Biochemist: The target is a bacterial DinB family protein: MVQRPPEVWMRGAIPGYPALLQPVVHSLLQSLEEVQRHIASVDPERLWARPHGAASAGYHVGHAAGSLDRLLTYARGEQLSAAQFAALKQEGEPDMAPDAAIRLADEFARAIERGLAQVSETSEWTLGEPRAVGRAQLPSTVLGLLFHAAEHTQRHMGQMVITLKIVG

The starting nanobody, numbered sequentially along its chain, is: QVQLQESGGGLVQAGGSLRLSCAASGSLDDFKYLGWYRQAPGKEREQVAGILLRSVPFYADSVKGRFTISRDNDTVYLQMNSLKPEDTAVYYCAASLYFGTSGRDSYYYWGQGTQVTVSS

A model of the two together, with the target as the first chain:
Amino acid sequence: MVQRPPEVWMRGAIPGYPALLQPVVHSLLQSLEEVQRHIASVDPERLWARPHGAASAGYHVGHAAGSLDRLLTYARGEQLSAAQFAALKQEGEPDMAPDAAIRLADEFARAIERGLAQVSETSEWTLGEPRAVGRAQLPSTVLGLLFHAAEHTQRHMGQMVITLKIVG
Amino acid sequence: QVQLQESGGGLVQAGGSLRLSCAASGSLDDFKYLGWYRQAPGKEREQVAGILLRSVPFYADSVKGRFTISRDNDTVYLQMNSLKPEDTAVYYCAASLYFGTSGRDSYYYWGQGTQVTVSS
């Protein structure tokens, strides 16, 4: 049996990624490990329970996946599509099927995979390039958006974990 | 508990090609990393290529553009083109349930290795 290693950031460089993007990659991979560890066996009632009216664990995972997709779209210099806006409106809708947690974890894993693929194709030389966010065209950079995508995802993983403990 | 078995090694002239295969005795679906390492005589084992999360390939700088990693179900392949004498090594298939283990052998399932010899 392989002993669980320390958190991803303590495991050295991830092959195929430049040094300046390692923190983004470490955070995304850590988030994936948290979802896989905490979500896969959760029944639908716990998954979608809202403790004291706060957001459910299922919401946090689904929102993190959707937000990651949208922030990475902005990092490419693109605007959101109509399909992405429609998906945003559906985030957090409870799915009471017995396999809901498994499917949500798979959806999150695919979002991480797409993000890792994009980061692997991102040149260190472009990290300072300006980017506009949303209709307000709020100023950011490639690195700013990649960093926010990773830290926002991980912030929701922390909320998912504590939510599951509260409803537990 | 998964067992990995490499095949496809052999002797080839410089400039030639080989295709390595790695068959798993069970499902690879839970593995976060699948890939290939190599070890030349007197040198440390080094990472050659890998797949993260079933679909994100990466390559060592020394093989980029010449080697291609792929997966079909529970078999992992390494297509090696434009081979050079310095590619001569034992090639090992590797799989891990965890990301970024810094080459700590205890986190990996390893194959027995297959010899690749590239003659000038």

Structural biologist: All structures and binding effects here are computed predictions, with no experimental measurements behind them.

Biochemist: Does R54K+F58L, in the binder's CDR2, help or harm binding?

Structural biologist: It is predicted to help, and this mutant becomes the incumbent. R54 sits near the target's R110, whereas K54 makes no lasting contact, which may ease repulsion. L58 trades phenylalanine's contact with target P15 for G16 and Y17, while the binder's Y33 settles against P15. Either mutation could be responsible.

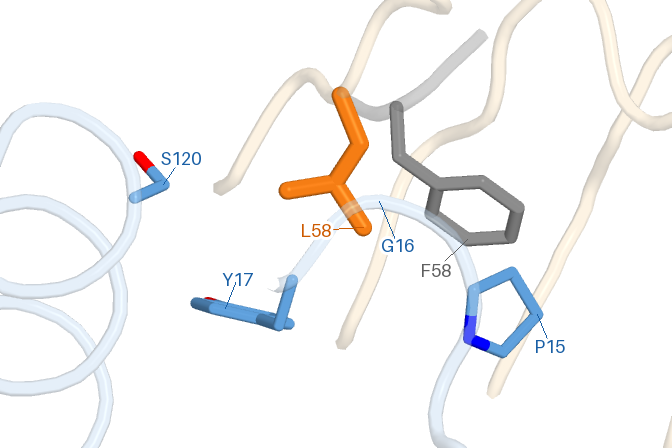
F58L beside target P15, G16 and Y17, with the old side chain gray, the new one orange and target residues blue. These views use one predicted model apiece and draw its polar contacts as dashes; the text counts only contacts that most of the models share.

Biochemist: Is L53N+Y107V deleterious?

Structural biologist: Yes, severely, in the prediction. L53 in CDR2 rests against the target's helical L32 and E113, and Y107 in CDR3 against its P5. The mutant cannot be placed reliably, so its contacts are unknown. Polar asparagine may suit that greasy spot poorly.

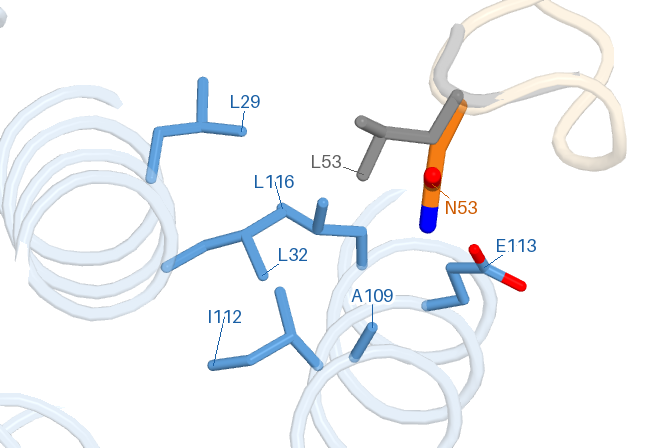
L53N overlaid on the incumbent's pose, near target L32, E113 and L116.

Biochemist: Is L52I+L53P a stronger binder than the incumbent?

Structural biologist: No, it is expected to be much weaker, with no trustworthy binding mode. L52 normally touches target Y17. Isoleucine branches closer to the backbone, and proline restricts it, so either might distort CDR2.

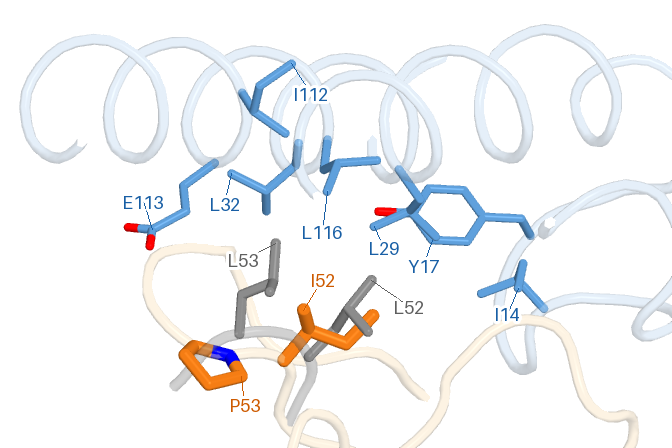
L52I and L53P overlaid on the incumbent's pose, near target Y17, L32 and E113.

Biochemist: Would ordering S55G+L58F give me a better binder?

Structural biologist: No, a far worse one, as modelled. Glycine loses serine's hydrogen bond to target E113, and F58 returns from G16 and Y17 to P15. The whole binder shifts: its Y33 and framework Q47 leave P15, and its V56 leaves target L116. The serine may help hold CDR2 in place.

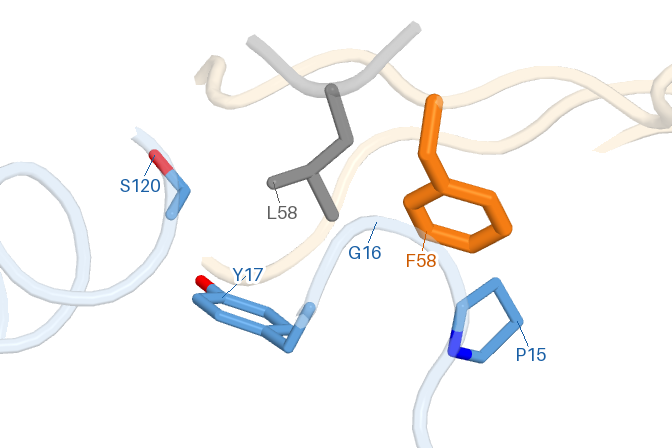
L58F beside target P15, G16 and Y17.

Biochemist: Is P57T+S102A+G103L a weaker or stronger partner?

Structural biologist: Stronger, the prediction suggests, so it takes over as incumbent. In CDR3, S102 only grazes target R11, but A102 lies against it and forms a backbone-to-backbone hydrogen bond. L103 reaches target P5 and R11, where glycine offered nothing. T57 drops proline's faint contact with target S120. The added CDR3 packing plausibly outweighs some contacts lost by the binder's Y33 and F99.

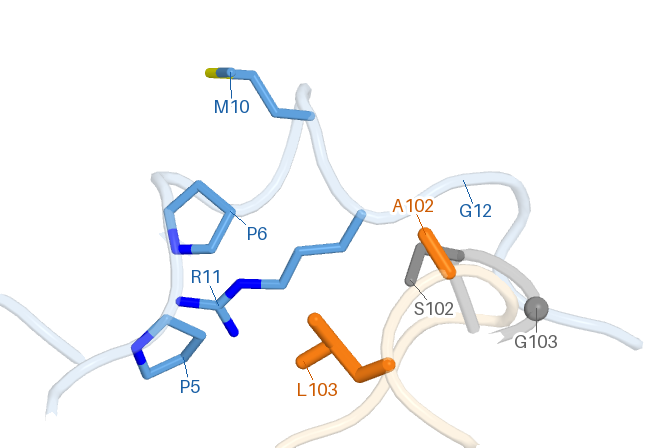
S102A and G103L beside target P5, P6 and R11.

Biochemist: Does S96H+D105S help or harm?

Structural biologist: It helps greatly in the prediction, and is carried forward. Neither CDR3 position had a steady contact, and now H96 merely brushes target P15. Elsewhere, the binder's Y33 regains P15 and its F99 picks up target V8 and E33, though A102 and Y107 lose some packing. The loop may sit better, but direct contacts don't explain so large a gain.

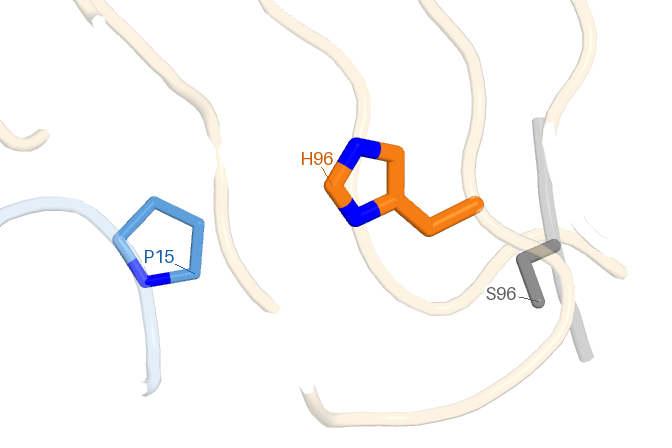
S96H beside target P15.

Biochemist: Is L53Y+L58I deleterious to binding?

Structural biologist: Yes, the computed penalty is large, and no dependable placement emerges. Tyrosine may be too bulky for leucine's spot by target L32 and E113, though isoleucine could also disturb position 58's contact with target Y17.

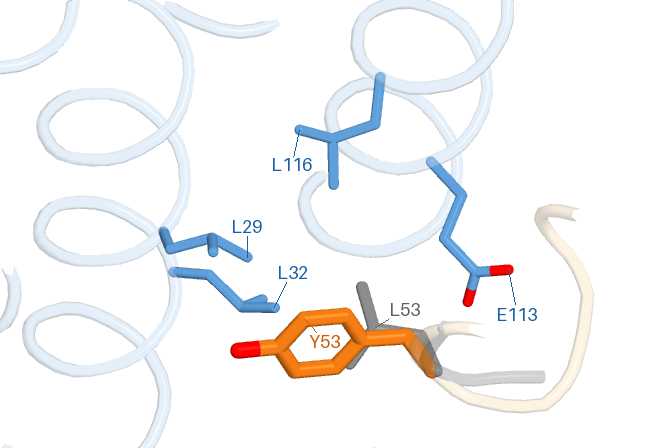
L53Y overlaid on the incumbent's pose, near target L32, E113 and L116.

Biochemist: Does S55L+T101W bind more strongly than the incumbent?

Structural biologist: No, it is predicted to be far weaker. L55 touches target E113 and keeps a backbone hydrogen bond, but lacks serine's side-chain bond. In CDR3, T101 hydrogen-bonds to the backbone of target R11 and A13; tryptophan gives up A13 while spreading onto I14 and L29. The extra hydrophobic contact apparently cannot replace those polar bonds.

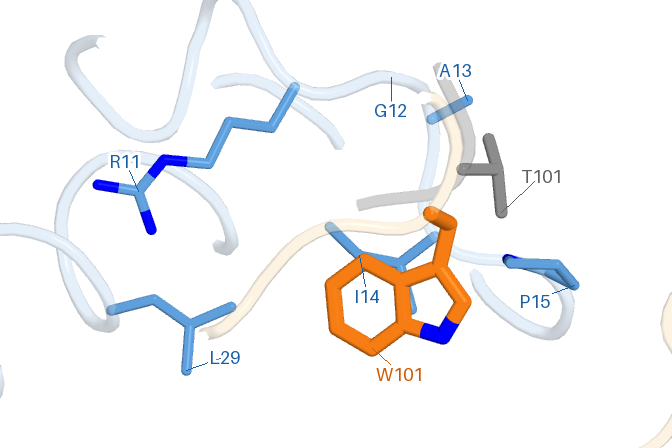
T101W beside target R11, A13, I14, P15 and L29.

Biochemist: Would L52Q+S55Y+F99L be a better binder to order?

Structural biologist: No, I expect a much worse one, and its position on the target is uncertain. It puts a polar group where L52 meets target I14 and Y17, replaces the serine bonded to target E113, and shrinks F99, which spans target V8, L29 and E33. Any of these could hurt.

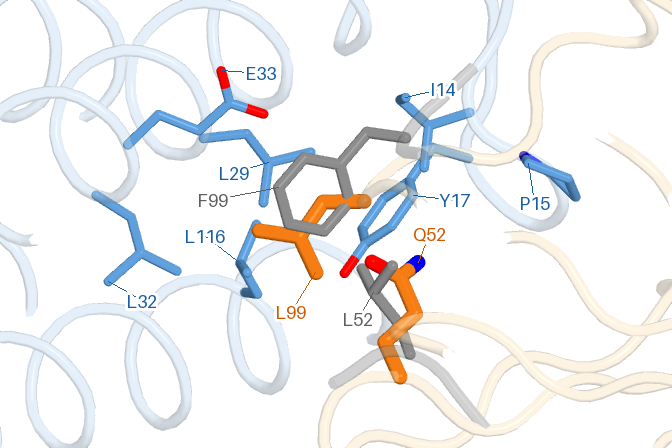
L52Q and F99L overlaid on the incumbent's pose, near target I14, Y17, L29 and E33.

Biochemist: Is S55Y+L58F+T101L a weaker or stronger partner?

Structural biologist: Weaker, according to the prediction. Y55 leans on target E113, keeping only the backbone bond, and F58 extends beyond Y17 to G16 and S120. L101 preserves the backbone pairing with target R11 and A13, but loses threonine's side-chain bond to A13. The binder's Q47 also leaves P15. Both small hydroxyl-bearing residues may be missed.

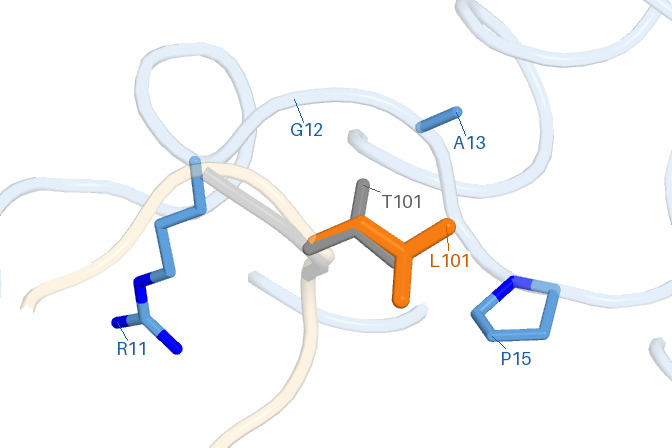
T101L beside target R11, A13 and P15.

Biochemist: What about L58N+L103G: help or harm?

Structural biologist: Considerable harm, as computed. N58 hydrogen-bonds to the backbone of target P15 and touches G16, but abandons Y17. G103 loses leucine's contacts with target P5, P6 and R11. The new bond seems poor compensation for two leucines.

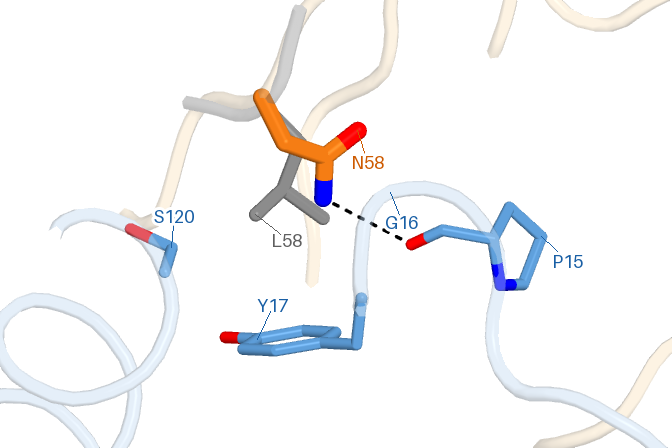
L58N beside target P15, G16 and Y17.

Biochemist: Is H96Y+F99H+T101M deleterious?

Structural biologist: Yes, it is predicted to be highly so, and the complex is too uncertain to read. Histidine is more polar than the phenylalanine lying against target V8 and L29, methionine lacks threonine's hydroxyl, and tyrosine adds bulk near target P15. I can't separate their effects.

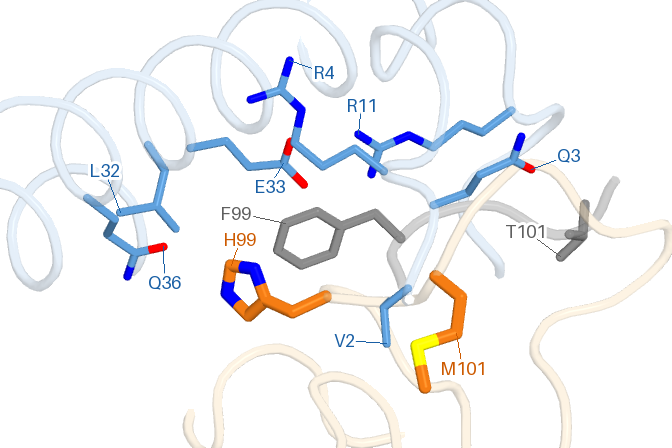
F99H and T101M overlaid on the incumbent's pose, near target R11, L32 and E33.

Biochemist: Is K54R+L58F+L103G stronger than the incumbent?

Structural biologist: No, it is modelled as much weaker. Where lysine only skims target E113, arginine forms salt bridges with D106 and E113, but also approaches the positive R110. F58 swaps target Y17 for P15 and G16, and G103 again vacates P5, P6 and R11. The salt bridges don't appear to offset the lost leucine contacts.

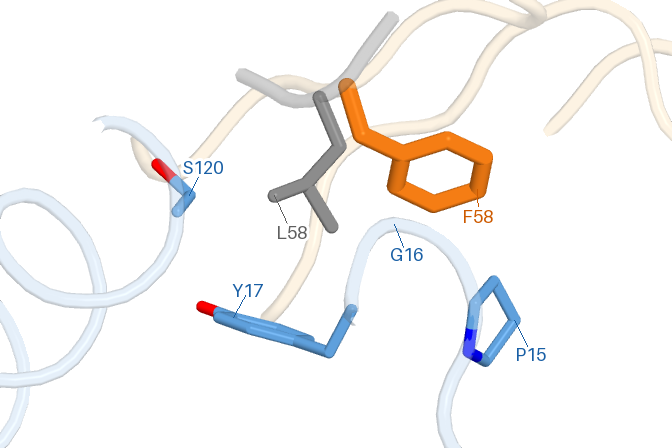
L58F beside target P15, G16 and Y17.

Biochemist: Would ordering Y33E+K54R get me a better binder?

Structural biologist: No, a worse one, by prediction. In CDR1, the binder's Y33 lies against target P15, whereas glutamate hardly reaches I14 and P15. R54 pairs with target D106 but again sits near R110. Lost ring packing, charge repulsion or both could account for it.

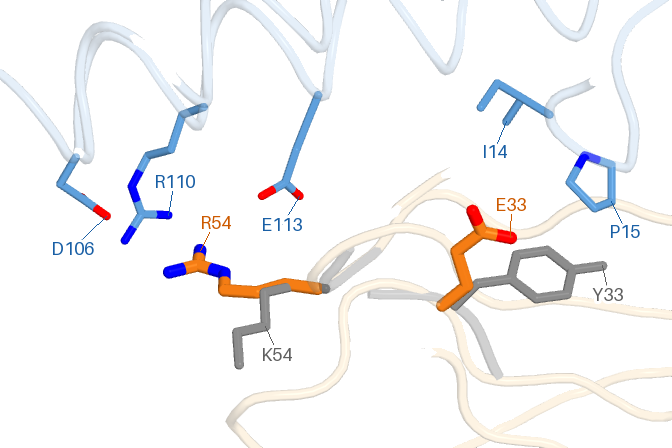
Y33E and K54R beside target P15, D106 and R110.

Biochemist: Does L53G+Y98I+G100A make a weaker or stronger partner?

Structural biologist: Far weaker, the prediction indicates, with no credible docking arrangement. G53 has no side chain to offer target L32 and E113, and isoleucine removes the ring that meets target P5. G100 runs lightly along target R11 through I14, where even a methyl group might crowd the loop.

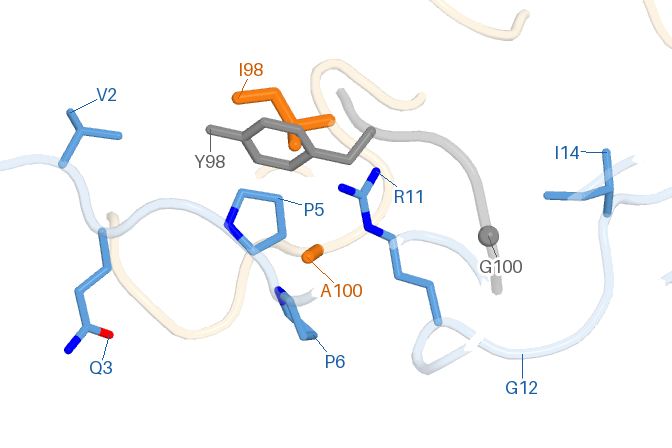
Y98I and G100A overlaid on the incumbent's pose, near target P5, R11, G12 and I14.

Biochemist: Does V56L+R104Y help or harm?

Structural biologist: It is expected to harm binding. V56 sits against the target helix at E113, L116 and A117; leucine keeps the latter pair but loses E113. Position 104 just brushes target Q3 either way. Valine may fit the helix better, though its effect isn't isolated.

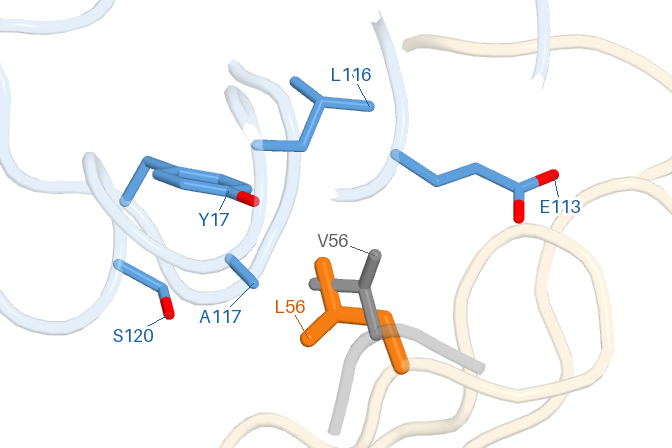
V56L beside target E113, L116 and A117.

Biochemist: Is Y33L+S55N deleterious?

Structural biologist: Yes, the predicted loss is large. The binder's L33 still touches target P15, as tyrosine does. N55 keeps the backbone bond to target E113 but not the side-chain bond, so polarity alone may not substitute for serine's geometry. The smaller residue at 33 could also contribute.

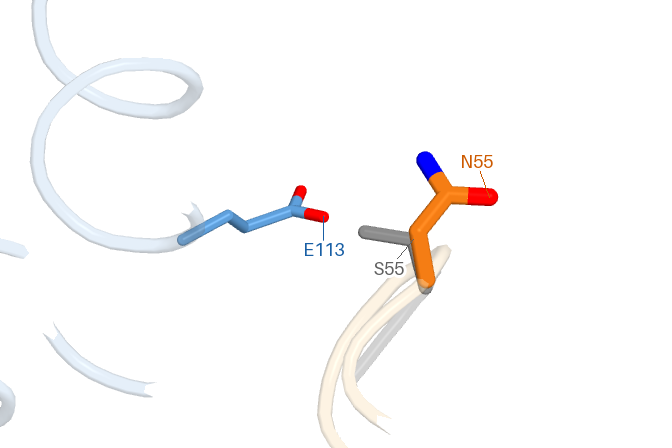
S55N beside target E113.

Biochemist: Which design is best overall?

Structural biologist: The incumbent combining R54K+F58L, P57T+S102A+G103L and S96H+D105S. It is predicted to bind far better than the start, with a confidently modelled interface.

Its sequence is: QVQLQESGGGLVQAGGSLRLSCAASGSLDDFKYLGWYRQAPGKEREQVAGILLKSVTLYADSVKGRFTISRDNDTVYLQMNSLKPEDTAVYYCAAHLYFGTALRSSYYYWGQGTQVTVSS

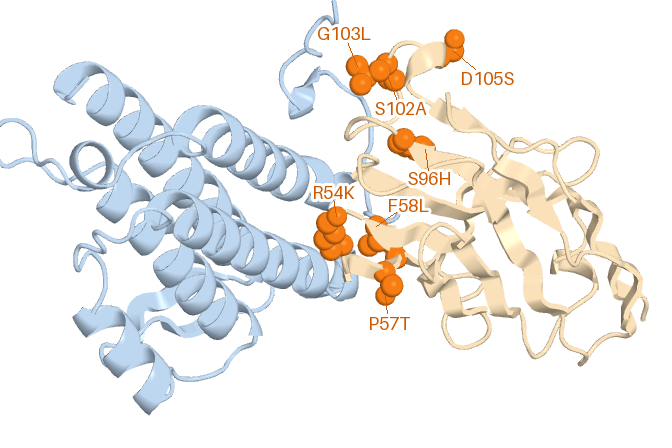
The final complex, with the target pale blue, the binder pale orange and side chains that differ from the start as orange spheres.

Biochemist: What does this target want from a binder?

Structural biologist: The predictions favor well-fitted hydrophobic side chains around a few precise hydrogen bonds, though mutations always come in groups, so individual preferences are inferences.

Against the target's helices, they favor the binder's L53 at L32 and E113, compact V56 at L116 and A117, and aromatic F99 at V8, L29 and E33. S55 supplies a small hydroxyl for target E113; every mutant replacing it fares worse.

Along the target's N-terminal loop, the binder's T101 and A102 provide backbone pairing, with threonine's hydroxyl also bonding to A13. Its L103 and Y98 cover target P5, its Y33 and Q47 meet P15, and its L52 and L58 rest on Y17. H96 and S105 are worth keeping together, although their benefit is poorly explained.

The predictions argue against replacing L53, stripping L103 to glycine, putting arginine at 54 near target R110, or trading the hydroxyls at 55 and 101 for bulk.